Designing a minibinder for the kinase RsbW

The target is the serine/threonine-protein kinase RsbW from Pseudonocardia.

Target sequence: MPQEDIPSEPVTTGSSTVEIRTAASPSLIPTVRAVASDLAARADFDLDAISDLRMAVDEACATLVGLATAGSALLCTFDVHGERIDVSAEVHTAAGATLPTDSFGWRVLQTLADQVSIETPETTDGSTALRIRLHKLAGPAL

Starting binder: GLSKEEAEREYLEYLEKLARIALRAFRAGIMSKEEVRREFRKHALRSHIEHWRPYGVDYEPLYRKVKDKLMKEVQ

Predicted starting complex, target first:
């Protein structure tokens, strides 16, 4: 009996992942911003959404770099899902560090991103980390 | 690769977004007039130094245009 009637066409995958690790330095945030812009442009985000994502990434990274311990890294992960990009940014911090969620900068971030949240991820070496998660939609549905 | 003119337009657009955020916070009673002035200036200057100055964008005329409009509206 010949056998296979399974079509092997995959569901179209509309996602890809880019991970960037840099020094947690203000001077390297433009590189992260450039990647965010490039990914959104390749995913055909509208111009307002590209601008908003770019500035949200800048704000998130600036906030985290301001809390990072000396010599630590900024880890950014971009997950592109067709009409949405998820961003995760994370640094190591001193114990007890908190994000300033009552600040103007946090309000800027909340306005530019479609959603934003804070996490305190577990580390493998007992250090403390803070993570900002956000996502941006490509643009208004028609 | 932005031209200076493109960067000026993008910086102005960013300043206008900042101003709208600040105005909403003022009208909601979350920020005082003094906090609006302080926070707008702080964010406008930081973003200029970090993102727009390398393209040759002049801070003062664009900042003042948006700040003056914002401060009239936070009466």

Every effect reported here rests on how a structure prediction model rates the interface, so structures and outcomes alike are computed, not measured.

The binder's Lys17, on its first helix, forms a salt bridge with the target's Asp52. What happens with glutamine in place of Lys17?

Result: The candidate is predicted to bind worse, and the starting design remains the incumbent, the best so far. No reliable bound structure emerges. Glutamine is polar but uncharged, so losing the attraction to Asp52 is the likely cost.

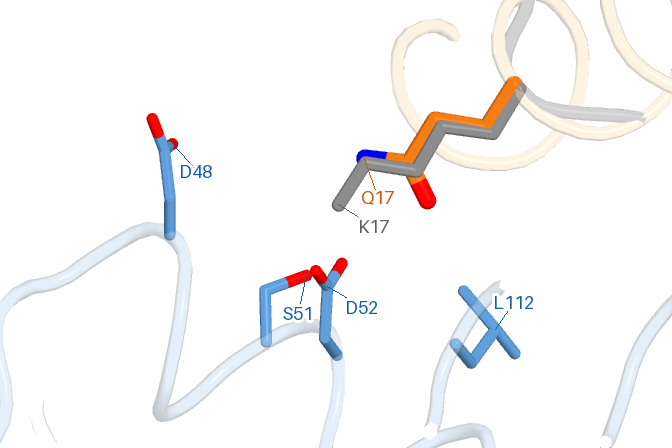
Glutamine in place of Lys17, laid onto the earlier pose near target Asp48, Ser51 and Asp52, with the old side chain gray, the new one orange and target residues blue. The close-ups each come from a single predicted structure, whose polar contacts are dashed; the text follows the consensus of the predictions, so the two can differ.

On the same helix, Ile21 rests against the target's Phe104, Arg107, Val108 and Thr111. How does valine in place of Ile21 fare?

Result: It ranks worse and is set aside. The model cannot place this binder with confidence. Valine keeps the branching but is a carbon shorter, and may fill this largely nonpolar patch less well.

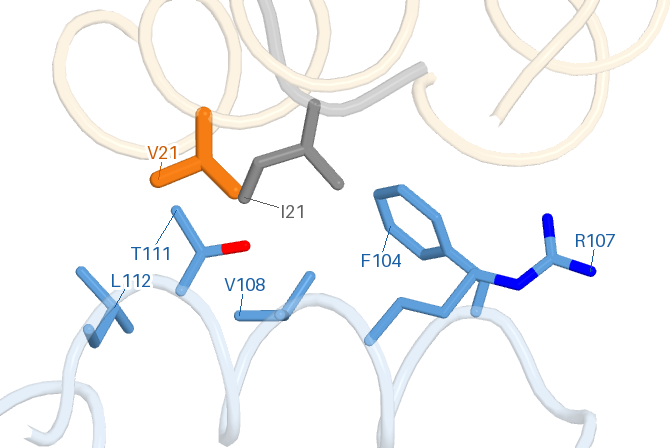
Valine in place of Ile21, with target Phe104, Arg107, Val108, Thr111 and Leu112.

On the binder's second helix, Glu50 only grazes the target's Arg33, while His51 lies against that arginine and hydrogen bonds to it. What about isoleucine in place of Glu50 together with asparagine in place of His51?

Result: Computed binding goes up sharply, and both mutations enter the incumbent. Ile50 meets the target's Pro26 and Pro30, while Asn51 keeps the Arg33 contacts and adds a hydrogen bond to target Asp58. The binder's Arg46 also settles against target Ala62. Covering nonpolar proline rings and extending the hydrogen bonding could both help, but the two contributions cannot be separated.

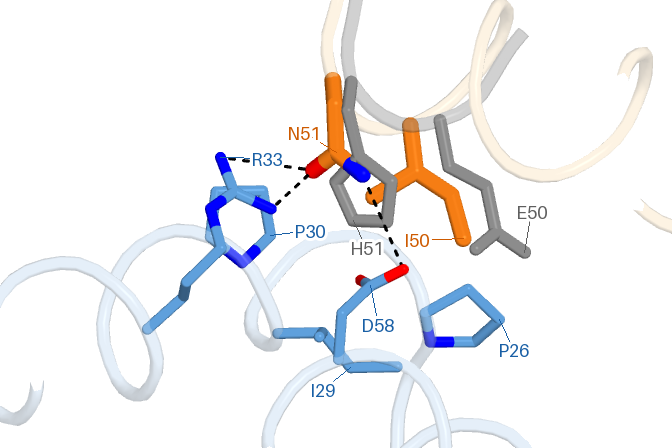
Isoleucine in place of Glu50 and asparagine in place of His51, with target Pro26, Ile29, Pro30, Arg33 and Asp58.

The binder's Trp52 has no consistent contact with the target. Does tyrosine in place of Trp52 matter?

Result: This is a better predicted binder, and it becomes the incumbent. Tyr52 hydrogen bonds to target Arg33, plausibly because its hydroxyl offers an acceptor that tryptophan lacks. The binder's Glu10 also gains a salt bridge to Arg33 and packing against target Arg54, though binder Glu13 now sits near the similarly charged target Asp48.

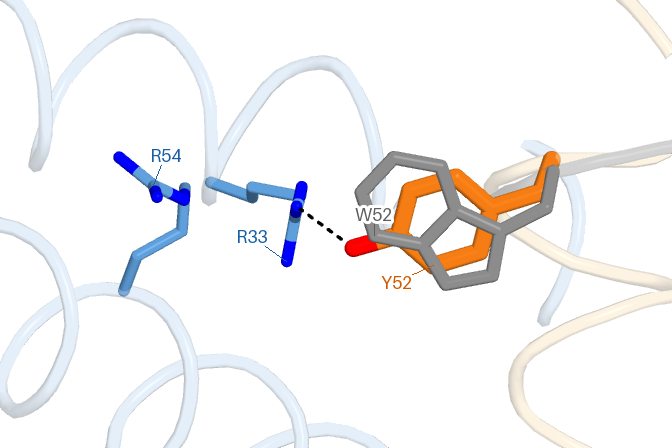
Tyrosine in place of Trp52, with target Arg33 and Arg54.

Glu39, on the binder's second helix, leans on the target's Phe104. What does aspartate in place of Glu39 do?

Result: The ranking is about the same, so the incumbent stays. Asp39 still reaches Phe104, which suggests that this contact does not need the full length of glutamate.

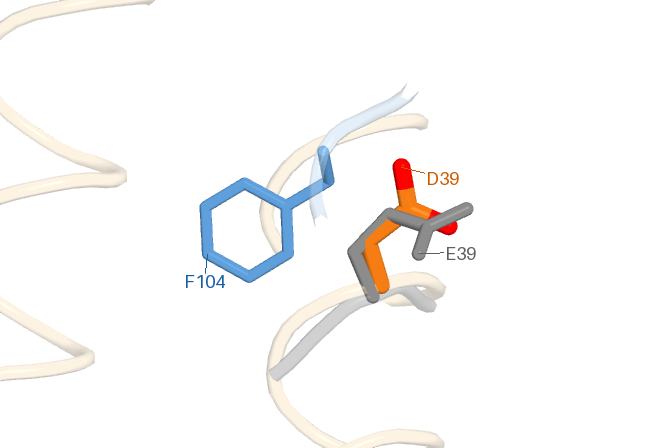
Aspartate in place of Glu39, with target Phe104.

The binder's Ile21 now touches target Phe104, Val108, Thr111 and Leu112, and its neighbor Ala22 also meets Phe104. What follows from tyrosine in place of Ile21 and methionine in place of Ala22?

Result: The pair is strongly disfavored by the calculation and is dropped. There is no trustworthy complex to inspect. Two larger side chains may crowd the surface around Phe104, though neither can be blamed individually.

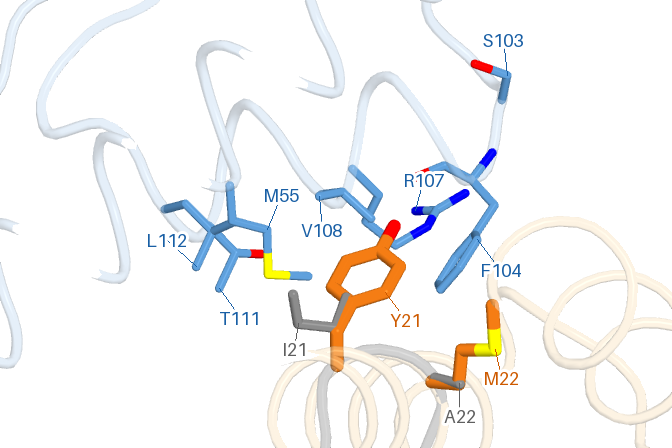
Tyrosine in place of Ile21 and methionine in place of Ala22, laid onto the earlier pose near target Phe104, Val108, Thr111 and Leu112.

The binder's Glu39 and His43 both contact target Phe104. How does aspartate in place of Glu39 combine with alanine in place of His43?

Result: Computed binding goes down, and neither mutation is kept. Both new residues still touch Phe104, and binder Glu13 is no longer close to target Asp48. Since Asp39 alone changes little, the likelier cause is alanine, which offers much less surface than a histidine ring.

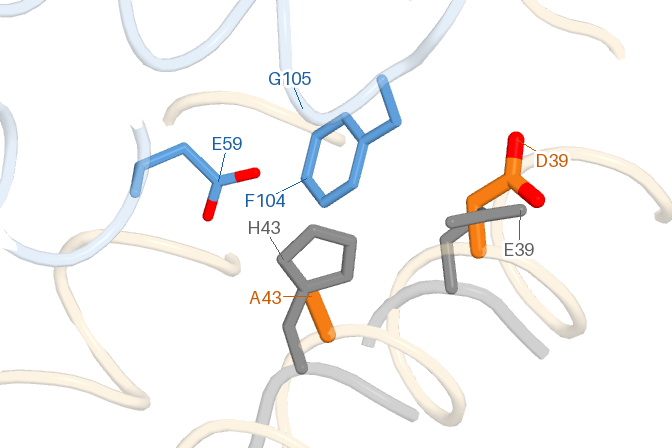
Aspartate in place of Glu39 and alanine in place of His43, with target Glu59, Phe104 and Gly105.

Besides lying near the target's Asp48, binder Glu13 hydrogen bonds to target Ser51 and pairs with target Arg54. Binder Lys17 engages the target's Ser51, Asp52 and Met55. What of leucine in place of Glu13 with tyrosine in place of Lys17?

Result: The candidate ranks far worse and is discarded. Its position on the target is uncertain. Neither new side chain can form a salt bridge, a probable handicap on such a charged surface, but their shares of the loss are unknown.

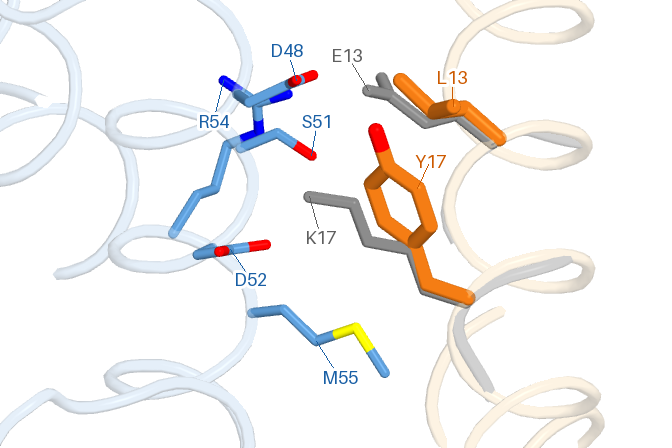
Leucine in place of Glu13 and tyrosine in place of Lys17, laid onto the earlier pose near target Asp48, Ser51, Asp52, Arg54 and Met55.

The binder's Ile50 covers target Pro26, Ile29 and Pro30, while its Glu39 touches target Phe104. What happens with leucine in place of Ile50 and aspartate in place of Glu39?

Result: This is a poorer predicted binder, and the incumbent holds. Asp39 keeps its contact, but Leu50 reaches only Pro26. Binder Glu10 also loses its packing against target Arg54, and binder Glu13 its closeness to target Asp48. With Asp39 nearly neutral alone, leucine's different branching probably suits the proline patch less well.

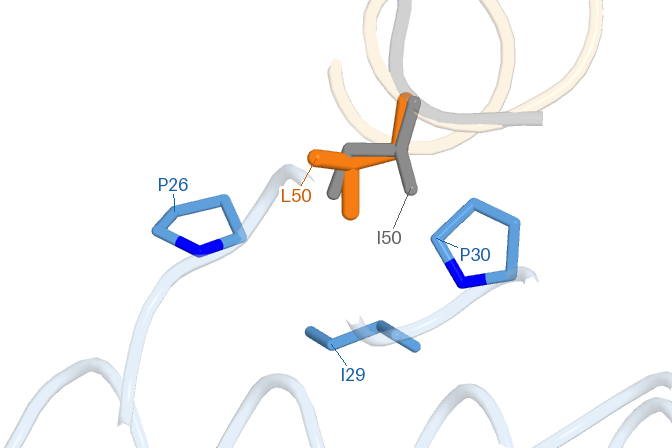
Leucine in place of Ile50, with target Pro26, Ile29 and Pro30.

Binder Ile21 and Glu39 share the target's Phe104, with Ile21 also reaching target Val108, Thr111 and Leu112. How does valine in place of Ile21 fare alongside tryptophan in place of Glu39?

Result: Computed binding falls steeply, so both are left behind. The model finds no convincing way to seat the binder. Valine is already disfavored in the starting design, and bulky tryptophan may add crowding, though it is not tested alone.

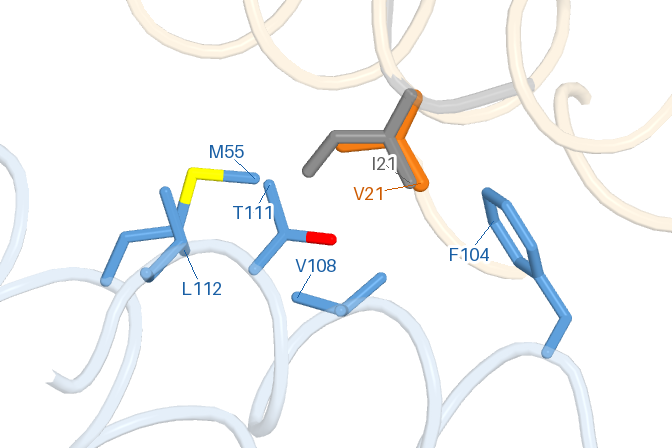
Valine in place of Ile21, laid onto the earlier pose near target Met55, Phe104, Val108, Thr111 and Leu112.

Tyr14, on the binder's first helix, lies against the target's Met55. What does glutamate in place of Tyr14 bring?

Result: The mutation is favored by the calculation and joins the incumbent. Glu14 keeps the Met55 contact and forms a salt bridge with target Arg33, while binder Leu18 gains contact with target Val108. These gains seem to outweigh bringing a negative charge near the target's Asp58.

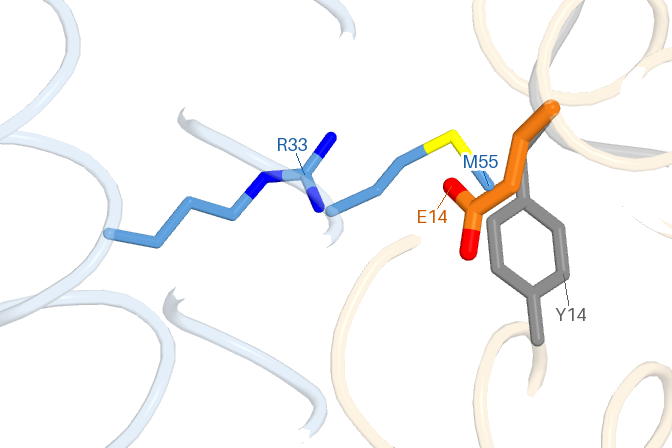
Glutamate in place of Tyr14, with target Arg33 and Met55.

On the binder's second helix, Leu45 makes no lasting target contact, and Glu39 meets target Phe104. What about glutamate in place of Leu45 with aspartate in place of Glu39?

Result: The candidate is predicted to bind far worse and is not kept. No dependable pose emerges, and the known contacts do not explain the loss. Given aspartate's earlier neutrality, one possibility is that Leu45 supports the binder's own fold.

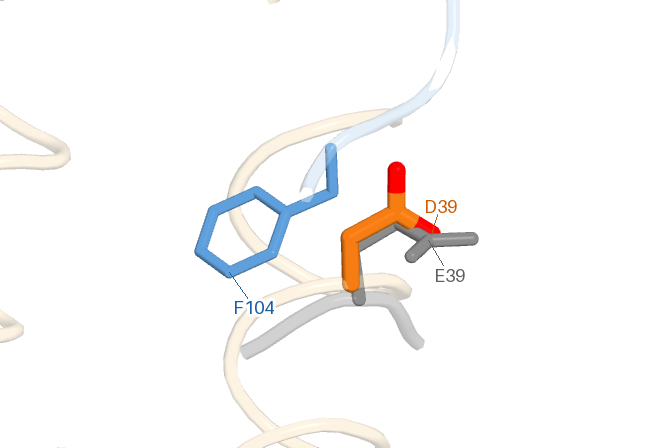
Aspartate in place of Glu39, beside target Phe104.

Ile30, in the binder's loop, rests on target Arg107, and binder Glu39 still rests on target Phe104. What comes of aspartate in place of both Ile30 and Glu39?

Result: Computed binding hardly moves, leaving the incumbent as it is. Both contacts persist, Asp30 adds a salt bridge to Arg107, and binder Ala25 also closes against that arginine. Perhaps the new charge pair only repays the cost of shedding water.

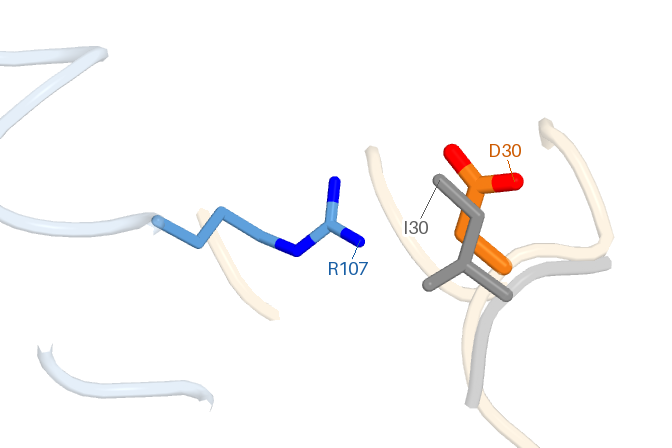
Aspartate in place of Ile30, with target Arg107.

The binder's Lys17 now forms salt bridges with the target's Asp48 and Asp52, hydrogen bonds to the Asp48 backbone and target Ser51, and lies along target Met55. How does asparagine in place of Lys17 fare?

Result: It is a far poorer predicted binder, so lysine stays. The bound arrangement is unresolved. Like glutamine and tyrosine, asparagine lacks the positive charge that this acidic patch appears to need, and it is also much shorter than lysine.

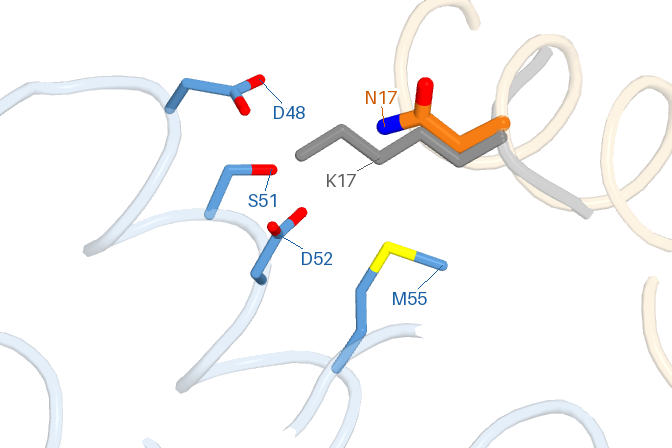
Asparagine in place of Lys17, laid onto the earlier pose near target Asp48, Ser51, Asp52 and Met55.

In the incumbent, Ile21 touches the target's Phe104, Arg107, Val108, Thr111 and Leu112. What happens with leucine in place of Ile21?

Result: The candidate ranks worse, and isoleucine is retained. Leu21 loses Arg107 while keeping the other partners, and binder Leu18 loses Phe104. The two side chains are isomers, so shape seems to matter here as well as size.

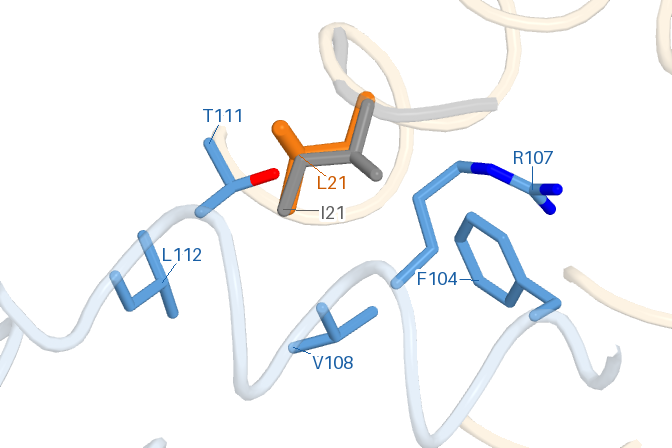
Leucine in place of Ile21, with target Phe104, Arg107, Val108, Thr111 and Leu112.

Ala25, on the binder's first helix, just brushes target Arg107. What is the effect of glycine in place of Ala25?

Result: The calculation has no clear preference, and alanine stays. Gly25 makes no regular target contact, while binder Met31 picks up one with Arg107. The alanine methyl group apparently adds little to the interface.

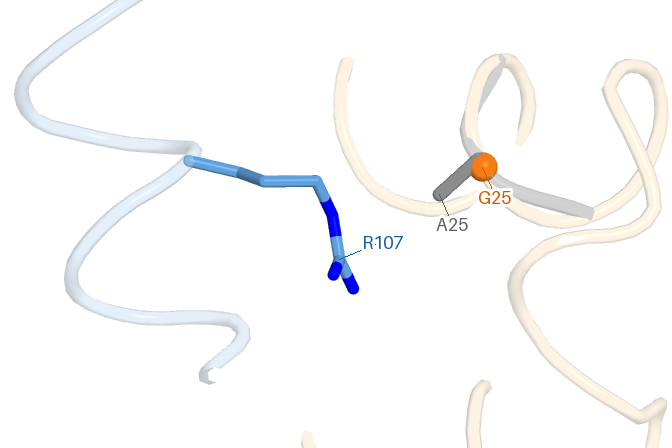
Glycine in place of Ala25, with target Arg107.

Back in the binder's loop, Ile30 lies against target Arg107. What does aspartate in place of Ile30 do by itself?

Result: It ranks about level with the incumbent and is not adopted. Asp30 again touches Arg107 and forms a salt bridge with it, and binder Ala25 gains contact there too. Nonpolar packing and charge pairing seem to serve about equally at this site.

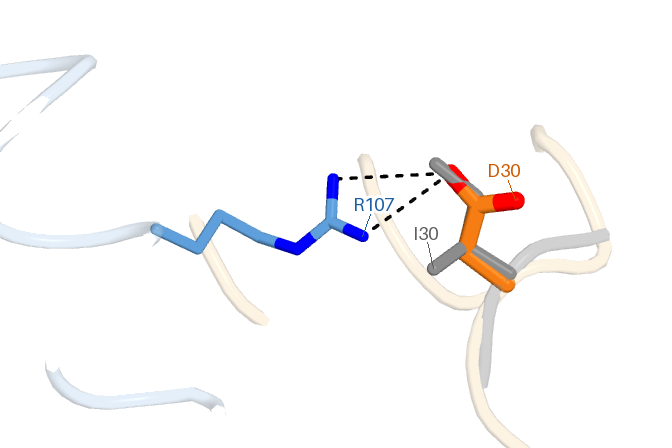
Aspartate in place of Ile30, beside target Arg107.

The best design overall carries glutamate in place of Tyr14, isoleucine in place of Glu50, asparagine in place of His51 and tyrosine in place of Trp52. It is predicted to bind far better than the start, and its interface is modelled with confidence.

Final binder: GLSKEEAEREYLEELEKLARIALRAFRAGIMSKEEVRREFRKHALRSHIINYRPYGVDYEPLYRKVKDKLMKEVQ

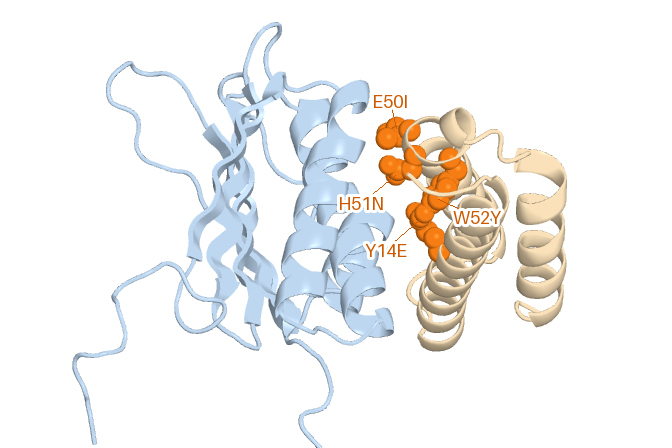
The whole final complex, with the target pale blue, the binder pale orange and the side chains that differ from the start as orange spheres.

What, then, does this target want? The predictions favor a long, positive side chain at binder position 17, where lysine faces target Asp48 and Asp52. At position 21 they favor isoleucine against the target helix running from Phe104 to Leu112, with the binder's Leu18, Ala22, Met31, Glu39 and His43 gathered around Phe104.

They also favor surrounding target Arg33 with acidic and polar partners, here binder Glu10, Glu14, Asn51 and Tyr52. Nearby, binder Ile50 covers the target's Pro26 and Pro30, and binder Arg46 pairs with target Glu59.

In the binder, aspartate at 30 or 39 and glycine at 25 are tolerated without predicted gain. The calculations argue against removing the charge at 17 or changing the size or branching at 21. On the less direct evidence of paired mutations, they also discourage alanine at 43, glutamate at 45, leucine at 50 and extra bulk around the target's Phe104.